The target is a SKP1-like protein from Brassiceae.

Target sequence: MEMFVLKSSDDESFEVDEAVVLQSQLLSNLFEDCSGARECKIEEVTGQVLSKVVEYCKSHVVDGGDSSSSSSAAGDALKKWDDKFITRMDLSMVLDLIMTANYLNIKGLFDLTCQRVADEIAACKDHKEIRTKFGIVSDYTAEEEAEGRDGDTCDDTIASEGVGYSCL

Starting antibody Fv, with heavy (H:) and light (L:) chains each numbered sequentially: VH: QVQLVQSGAEVKKPGASVKVSCKASGYTFTNYPINWMRQAPGQGLEWMGWINPKDGETTYADKFQGRVTFTLDTSISTAYMELSRLRSDDTAVYYCARAGAITGALEYWGQGTLVTVSS VL: DVVMTQSPLSLPVTLGQPASISCRSSQSLLNRLGLNYLHWYLQKPGQSPQLLIYLAFNQYSGVPDRFSGSGSGTDFTLKISRVEAEDVGVYYCMQTLTARPTFGQGTKLEIK

Modelled complex:
């Protein structure tokens, strides 16, 4: 089993095996292209966030013999693990994980964290509660709002739950 | 499993209105807006607007503003699109689709409803 | 409205060969989180469109691995590593960054 070192932006080190690396398309390509390299510093990701990424990936390893099949009980256990991992996670960490999973191209983590944000939005009663929960603040001046400028473009986008919350 | 099933083909005369239905199943209807698109024969896809079943809020594309109305019957998980004052260039296949909540990607589409406008 | 421009509009390809379709937007499709709100669809003859790729590069469930997306900001690419007969149809890109989504014109892929 080959071991790799992932370094965070604040220089925390995480030793992981190849099965963890393979879950990130970015890291897989990097280590395959740079034969012999066993360490990568991830400049965009703090140790706190990277720790959560590693925790997710370790729980989603498919054994190297692979075809582990699929029992329905195994799939249910993984779904339950995902729910425990994400449901009560601090929202700021969820948003950091969305950005990090997108950057590292870790599809399972990306989908999981996006669903958690979607659940938070569905629980809000209106766009004002959404802005408060996600820290979205209007930066338009009173004059811009009085002129009827499209100062609430993000409000329209946020109100469009089915089109996406691109202002997040 | 998610399904969107649309009403059948319609033939209309210029000046009439048409109302297309889109019945949803396999998910919580009020959690996801319904988008409407159309596609004229041999042409590309055109977004017409959306409606949010949670509160009935709508957005219409500028081209259809004033001619299109989206409505709902949440008791039967059904969305409706009504297009008024039909013209021959409104002949198209009309689609409903459900978008992903964060992405806006149109993950599930109805089968399409052909509306033919001719004299 | 954001204008989405696809190229080419017609794409004849030999079976088993790669294909590439470009989509360019009139403004950046990045949001505050660095996500690109660009999606790809395939409409096979006589069918409704089906989602292939969401948020620039994420494969939708059930989509073959030979389909991949790339790009950021204003320039995006859909690639098919080896074209199969079932890939025939019209490909559309779509942006959902703004409150008024828009589609590209479509790229018709044909086997020559």
């Amino acid at each position: 089993m080959e071991m790799f070192v992932l370094k965070s932006s604040d220089d925390e080190s995480f030793e992981v095996d190849e099965a963890v690396v393979l879950q990130s398309q970015l890291l897989s390509n990097l280590f395959e292209d740079c034969s012999g390299a066993r360490e990568c510093k991830i400049e965009e990701v703090t140790g706190q966030v990277l720790s959560k990424v590693v925790e997710y990936c370790k729980s989603h390893v498919v054994d190297g013999g692979d075809s582990s099949s699929s029992s329905s009980a195994a799939g249910d256990a993984l779904k339950k693990w995902d729910d425990k991992f994400i449901t009560r996670m601090d929202l700021s960490m969820v948003l950091d994980l969305i950005m990090t999973a997108n950057y590292l191209n870790i599809k399972g983590l990306f989908d999981l964290t996006c669903q958690r944000v979607a659940d938070e939005i569905a629980a809000c009663k209106d766009h004002k509660e959404i802005r408060t929960k996600f820290g979205i603040v209007s930066d338009y001046t009173a004059e811009e709002e009085a002129e009827g400028r499209d100062g609430d473009t993000c409000d329209d986008t946020i109100a469009s739950e089915g089109v996406g919350y691109s202002c997040l | 499993q998610v399904q969107l099933v649309q009403s059948g083909a319609e033939v209309k005369k210029p000046g009439a209105s048409v109302k297309v239905s889109c019945k949803a199943s396999g998910y919580t209807f009020t959690n996801y807006p319904i988008n409407w698109m159309r596609q004229a024969p041999g042409q590309g896809l055109e977004w017409m607007g959306w409606i949010n079943p949670k509160d009935g809020e709508t957005t219409y594309a500028d081209k259809f503003q004033g001619r299109v109305t989206f409505t709902l019957d949440t008791s039967i998980s059904t969305a409706y699109m009504e297009l008024s004052r039909l013209r021959s260039d409104d002949t198209a296949v009309y689609y409903c689709a459900r978008a992903g909540a964060i992405t806006g990607a149109l993950e599930y589409w109805g089968q399409g409803t052909l509306v033919t406008v001719s004299s | 409205d954001v204008v989405m421009t696809q190229s080419p509009l017609s794409l004849p390809v030999t079976l088993g060969q790669p294909a590439s379709i470009s989509c360019r937007s009139s403004q950046s499709l990045l949001n505050r989180l660095g996500l690109n709100y660009l999606h790809w669809y395939l409409q096979k003859p006589g069918q409704s469109p089906q989602l292939l790729i969401y948020l620039a590069f994420n494969q939708y469930s059930g989509v073959p691995d030979r389909f991949s997306g790339s790009g950021s900001g204003t320039d995006f690419t859909l690639k098919i590593s080896r074209v199969e007969a079932e890939d025939v149809g019209v490909y559309y890109c779509m942006q959902t960054l703004t409150a008024r989504p828009t589609f590209g014109q479509g790229t018709k892929l044909e086997i020559k």

All structures and outcomes here are computed predictions, untested by experiment.

## Asparagine and isoleucine

What happens with H:Gly104→Asn + L:Leu33→Ile, in CDR-H3 and CDR-L1? Predicted affinity hardly moves, so the starting Fv remains the working design. H:Gly104 makes a backbone hydrogen bond with target Val163; asparagine instead rests against Val163 and Gly164 and hydrogen-bonds to the Gly164 and Tyr165 backbone. L:Ile33 keeps the leucine's contact with target Leu168 but loses Met99. The pose shifts, and gains may offset losses.

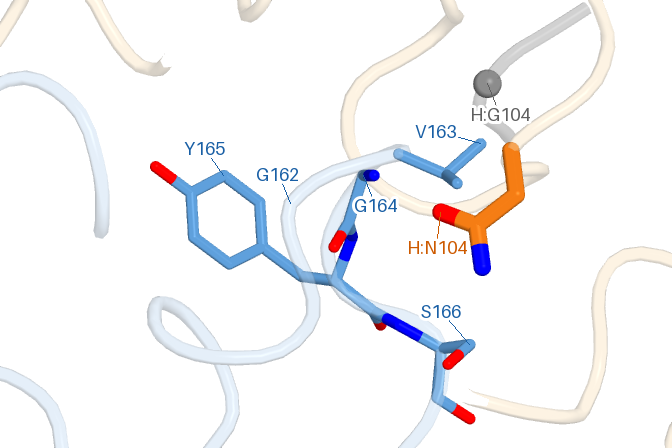
H:Gly104→Asn beside target Val163, Gly164 and Tyr165, with the old residue gray, the new orange and the target blue. Throughout, dashed lines are the polar contacts of just the one model drawn; a bond that most other predictions lack is treated as absent in the text.

## Tryptophan in CDR-L1

How does L:Arg32→Trp fare? Predicted affinity falls sharply. The arginine lies against target Cys167 and hydrogen-bonds to its backbone. A rigid indole may be unable to copy that flexible donor, though the variant's placement is too uncertain to tell.

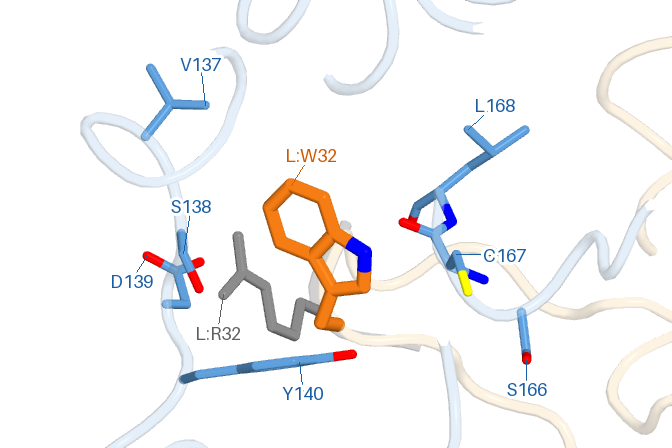
L:Arg32→Trp near target Ser166, Cys167 and Leu168.

## A pair of leucines

What about L:Leu35→Tyr + L:Leu55→Asp, in CDR-L1 and CDR-L2? The pair is predicted to be highly damaging, and no reliable pose emerges. Both leucines touch target Phe110, and L:Leu35 also meets Ile98 and Asn102. Extra bulk or a carboxylate could each disturb this largely hydrophobic helical surface.

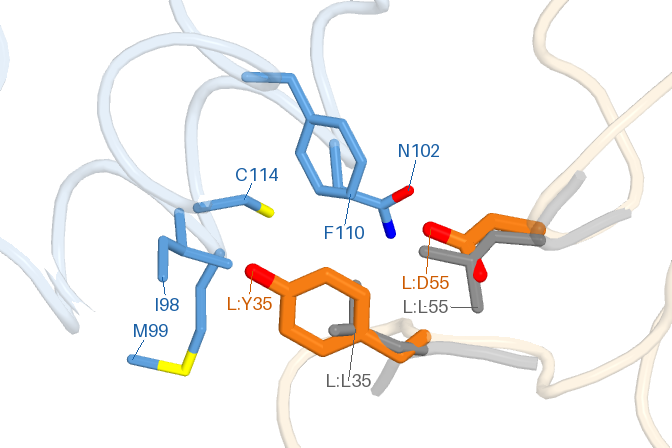
L:Leu35→Tyr + L:Leu55→Asp, overlaid on the earlier pose, near target Ile98, Asn102 and Phe110.

## Charges for amides

Does L:Asn31→Asp + L:Asn58→Arg, in the same loops, change anything? The variant is predicted to bind much more weakly and cannot be placed with confidence. L:Asn31 hydrogen-bonds to the backbone of target Ser166, while L:Asn58 touches Phe110. Aspartate lacks the amide's donor, and arginine brings positive charge near target Lys107; either could be responsible.

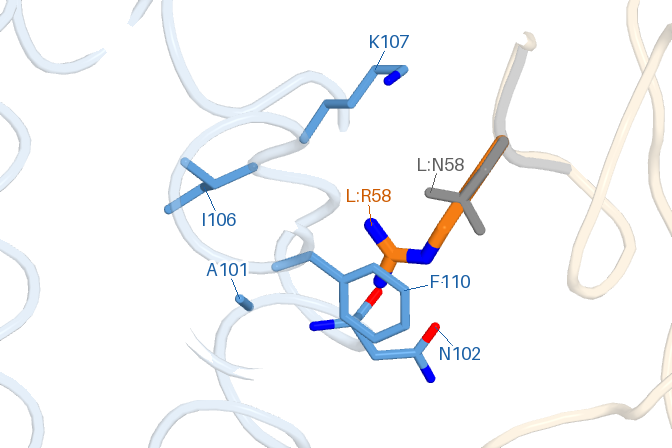
L:Asn58→Arg, overlaid on the earlier pose, near target Asn102, Lys107 and Phe110.

## Glutamates in CDR-H3

How does the interface respond to H:Ile102→Glu + H:Gly104→Glu? The mutations are predicted to be strongly deleterious, leaving the pose unresolved. H:Ile102 sits against target Val117 and Ala118, and both original residues form backbone hydrogen bonds with the target. Burying charge here is probably costly, although the two effects cannot be separated.

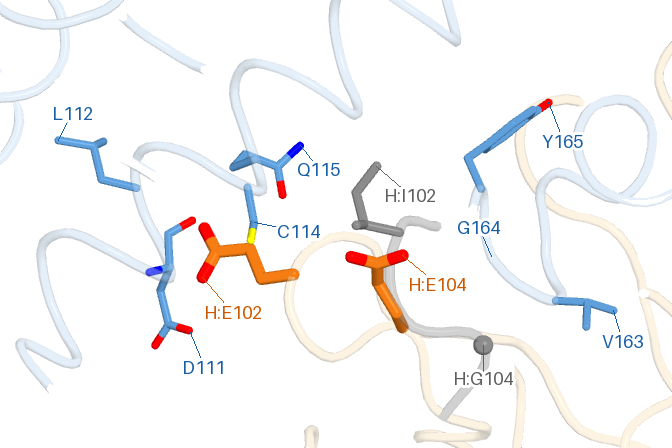
H:Ile102→Glu + H:Gly104→Glu, overlaid on the earlier pose, near target Cys114, Val163 and Tyr165.

## Methionine in CDR-L1

What does L:Leu35→Met do? Predicted affinity drops steeply, with no dependable pose. Methionine is also hydrophobic, so leucine's branched shape may be what suits target Ile98, Asn102 and Phe110.

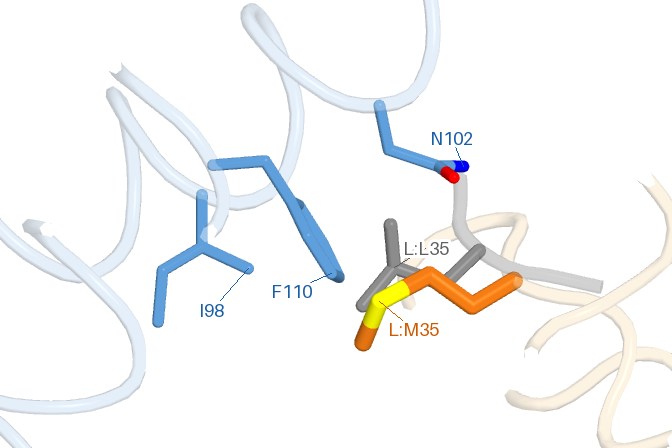
L:Leu35→Met beside target Ile98, Asn102 and Phe110.

## Tyrosine in CDR-H3

And H:Gly104→Tyr? It underperforms in silico. Its placement is uncertain, and so is the fate of the backbone bond to target Val163. Asparagine is tolerated here alongside another mutation, so the difficulty may be the ring's size more than the loss of glycine.

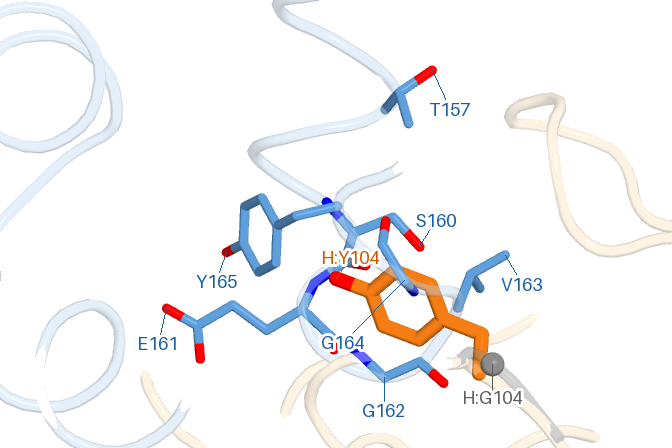
H:Gly104→Tyr, overlaid on the earlier pose, near target Val163, Gly164 and Tyr165.

## Moving a branch

Does H:Ile102→Leu, in CDR-H3, matter? Predicted affinity rises, and this variant becomes the working design. Leucine retains target Val117, Ala118 and the backbone hydrogen bond with Tyr165, while adding Cys114 and Ile121. Branching farther from the backbone apparently lets it cover more of the helix's hydrophobic face.

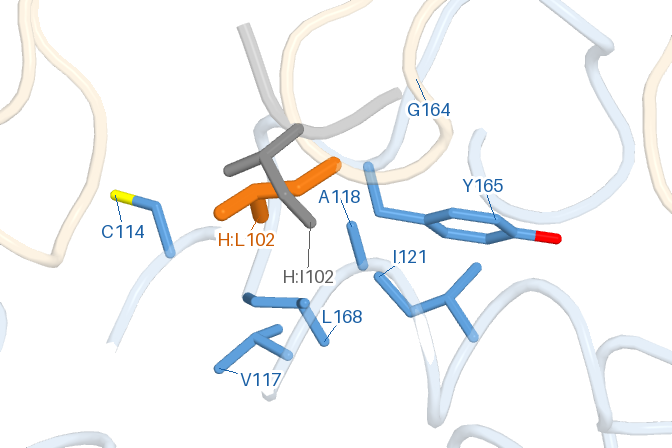
H:Ile102→Leu beside target Cys114, Val117, Ala118 and Ile121.

## Tyrosine in CDR-H2

What follows from H:Glu57→Tyr? It is predicted to be neutral and is not kept. Neither side chain engages the target consistently. The pose shifts, and H:Tyr32 loses touch with target Ala122 at no evident cost.

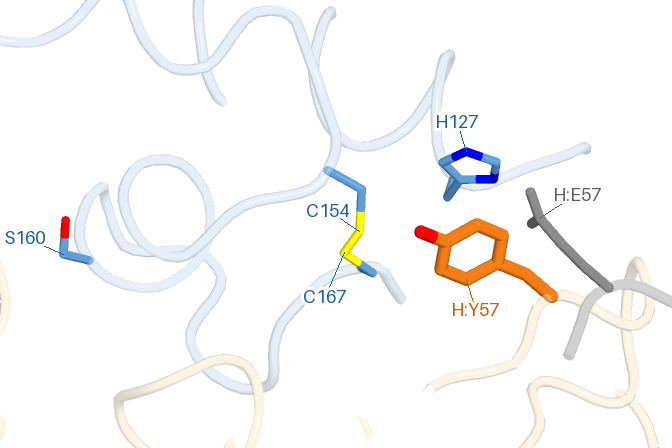
H:Glu57→Tyr with target His127, Cys154 and Ser160.

## Histidine in CDR-L2

Where does L:Asn58→His lead? It is predicted to be beneficial and joins the working design. Histidine preserves the contact with target Phe110 and also touches and hydrogen-bonds to Asn102. A compact polar ring seems suited to having both an aromatic and an amide as neighbors.

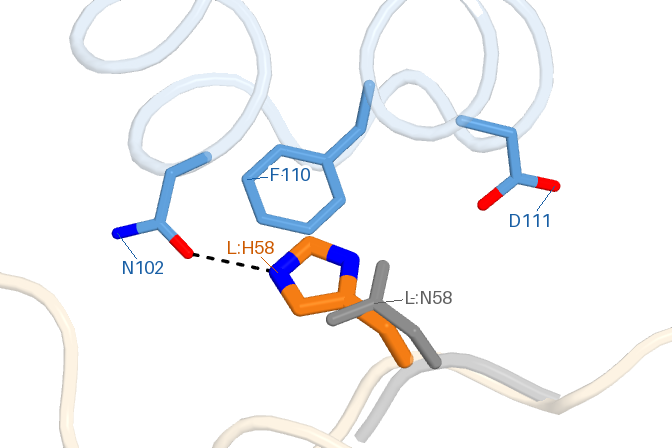
L:Asn58→His beside target Asn102 and Phe110.

## Larger rings

What is the effect of L:His58→Tyr + L:Thr96→Trp, in CDR-L2 and CDR-L3? Predicted affinity falls. Tyrosine still engages target Asn102 and Phe110 and adds Lys107, but tryptophan gives up threonine's contact with Val163 and only grazes Ser166. CDR-H3 also loses backbone hydrogen bonds to target Tyr165. Crowding by tryptophan is plausible, but neither mutation is tested alone.

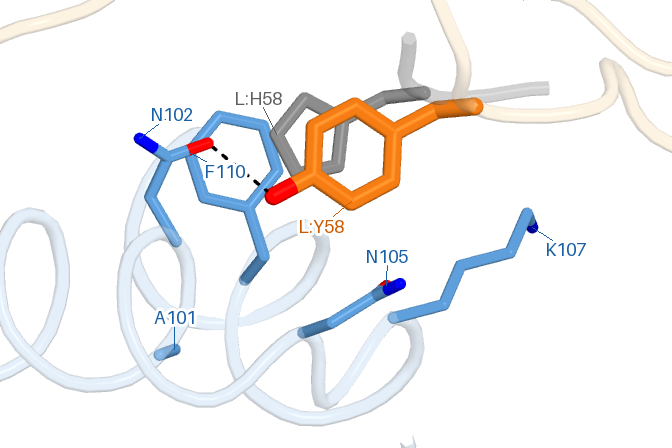
L:His58→Tyr near target Asn102, Lys107 and Phe110.

## Paired tyrosines

How does CDR-H2 take H:Asn52→Tyr + H:Glu57→Tyr? The variant is predicted to bind more tightly and becomes the working design. Previously, H:Asn52 only brushes target Glu161 and H:Glu57 has no stable partner. In a shifted pose, H:Tyr52 meets target Ile130, while H:Tyr57 lies against His127 and Gly151 and hydrogen-bonds to the latter's backbone. H:Asp55 also gains contacts with target Asp126 and His127. Since H:Tyr57 alone is neutral in an earlier background, it may depend on H:Tyr52 to reach this patch.

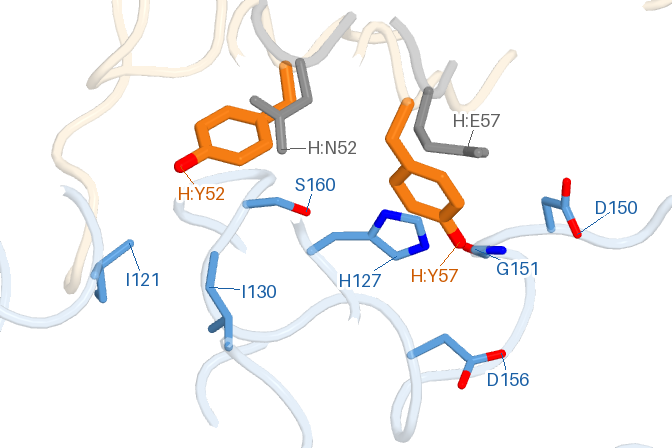
H:Asn52→Tyr + H:Glu57→Tyr near target His127, Ile130 and Gly151, with the old binder overlaid on the new pose.

## Arginine in CDR-H2

What comes of H:Tyr57→Arg? This variant underperforms the working design in silico. Arginine still reaches target His127 but loses both the packing and the hydrogen bond at Gly151, suggesting that the tyrosine now contributes.

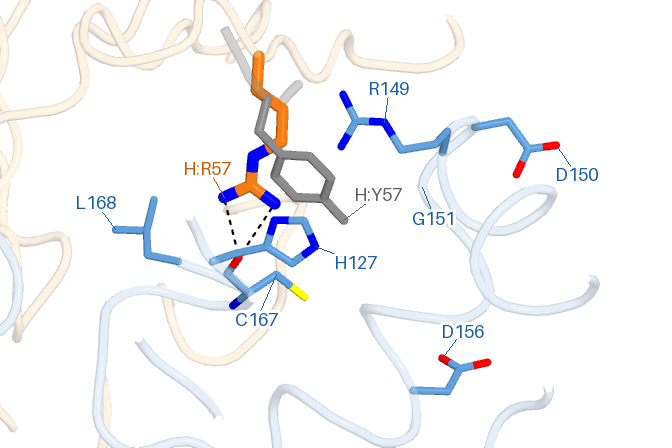
H:Tyr57→Arg near target His127, Asp150 and Gly151.

## Histidine in CDR-H3

Does H:Ala99→His make a difference? Predicted affinity stays about level, and alanine is retained. The alanine has no persistent contact in the working design, whereas histidine meets target Tyr165 as the pose shifts. The contacts do not explain why this brings no gain.

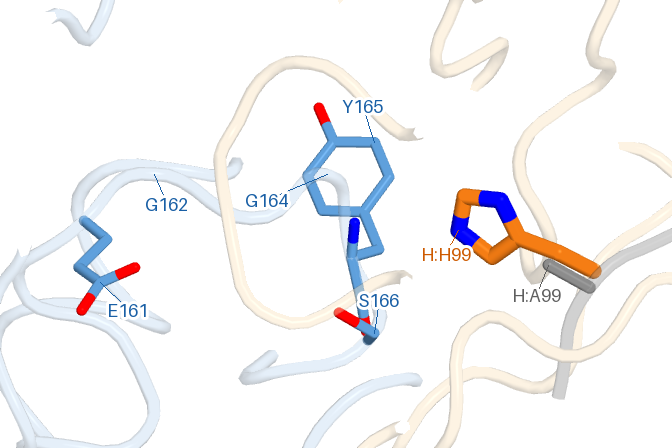
H:Ala99→His near target Gly162, Gly164 and Tyr165.

## Aspartate in CDR-L1

What should we expect of L:Leu35→Asp? It is predicted to be severely damaging, with no trustworthy pose. A short, charged side chain probably cannot replace leucine's packing against target Ile98 and Phe110.

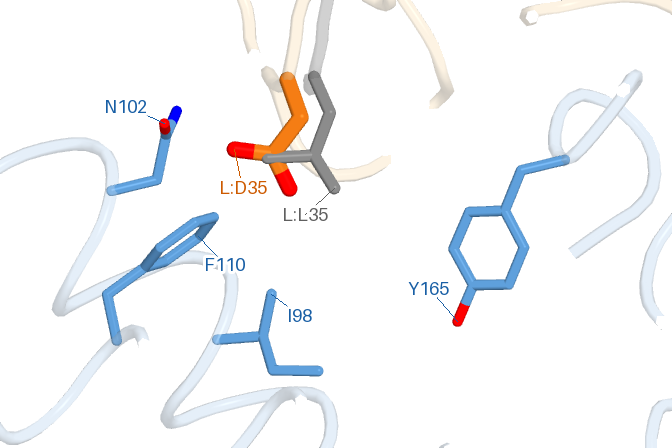
L:Leu35→Asp, overlaid on the earlier pose, near target Ile98, Asn102 and Phe110.

## Leucine and methionine

How does L:His58→Leu + L:Thr96→Met compare? It is predicted to bind far more weakly, in a different pose. Leucine touches target Met99 and Asn102 but lacks histidine's Asn102 hydrogen bond and Phe110 contact. L:Thr96 only skims target Tyr165, and methionine finds no steady partner. The lost histidine interactions may matter, though either mutation could drive the rearrangement.

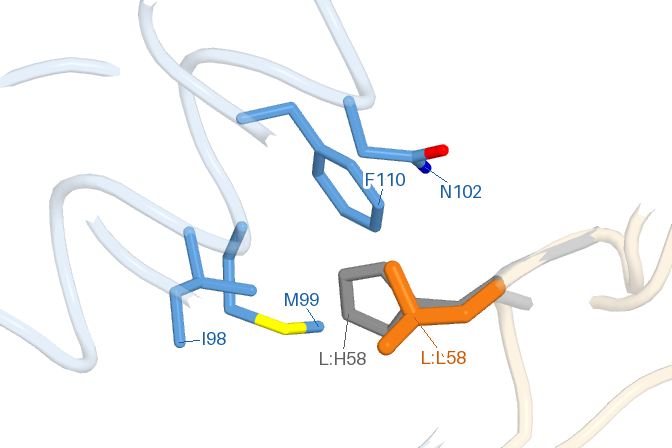
L:His58→Leu near target Met99, Asn102 and Phe110, with the old binder overlaid on the new pose.

## What the target favors

The best design carries H:Asn52→Tyr + H:Glu57→Tyr + H:Ile102→Leu + L:Asn58→His. It far outperforms the starting Fv in silico, and its interface is confidently predicted.

Its sequence: VH: QVQLVQSGAEVKKPGASVKVSCKASGYTFTNYPINWMRQAPGQGLEWMGWIYPKDGYTTYADKFQGRVTFTLDTSISTAYMELSRLRSDDTAVYYCARAGALTGALEYWGQGTLVTVSS VL: DVVMTQSPLSLPVTLGQPASISCRSSQSLLNRLGLNYLHWYLQKPGQSPQLLIYLAFHQYSGVPDRFSGSGSGTDFTLKISRVEAEDVGVYYCMQTLTARPTFGQGTKLEIK

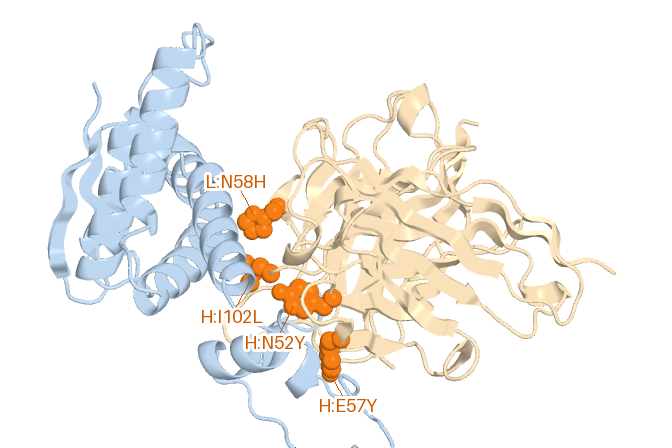
The whole final complex, with the target pale blue, the binder pale orange and the mutated side chains as orange spheres.

Around target Ile98, Asn102 and Phe110, the predictions favor closely fitted side chains. L:Leu35 appears especially demanding, since even methionine fares badly. L:Leu55 adds hydrophobic contact, and L:His58 combines ring packing with a hydrogen bond.

On the heavy chain, they favor H:Leu102 against the target helix bearing Cys114 and Val117, and the aromatic pair H:Tyr52 and H:Tyr57 against target Ile130, His127 and Gly151.

They argue against charge at L:Leu35, large rings at H:Gly104 or L:Arg32, and arginine at H:Tyr57. Paired mutations also suggest avoiding acids at H:Leu102, H:Gly104 and L:Leu55, and larger residues at L:Thr96, although those effects are not isolated.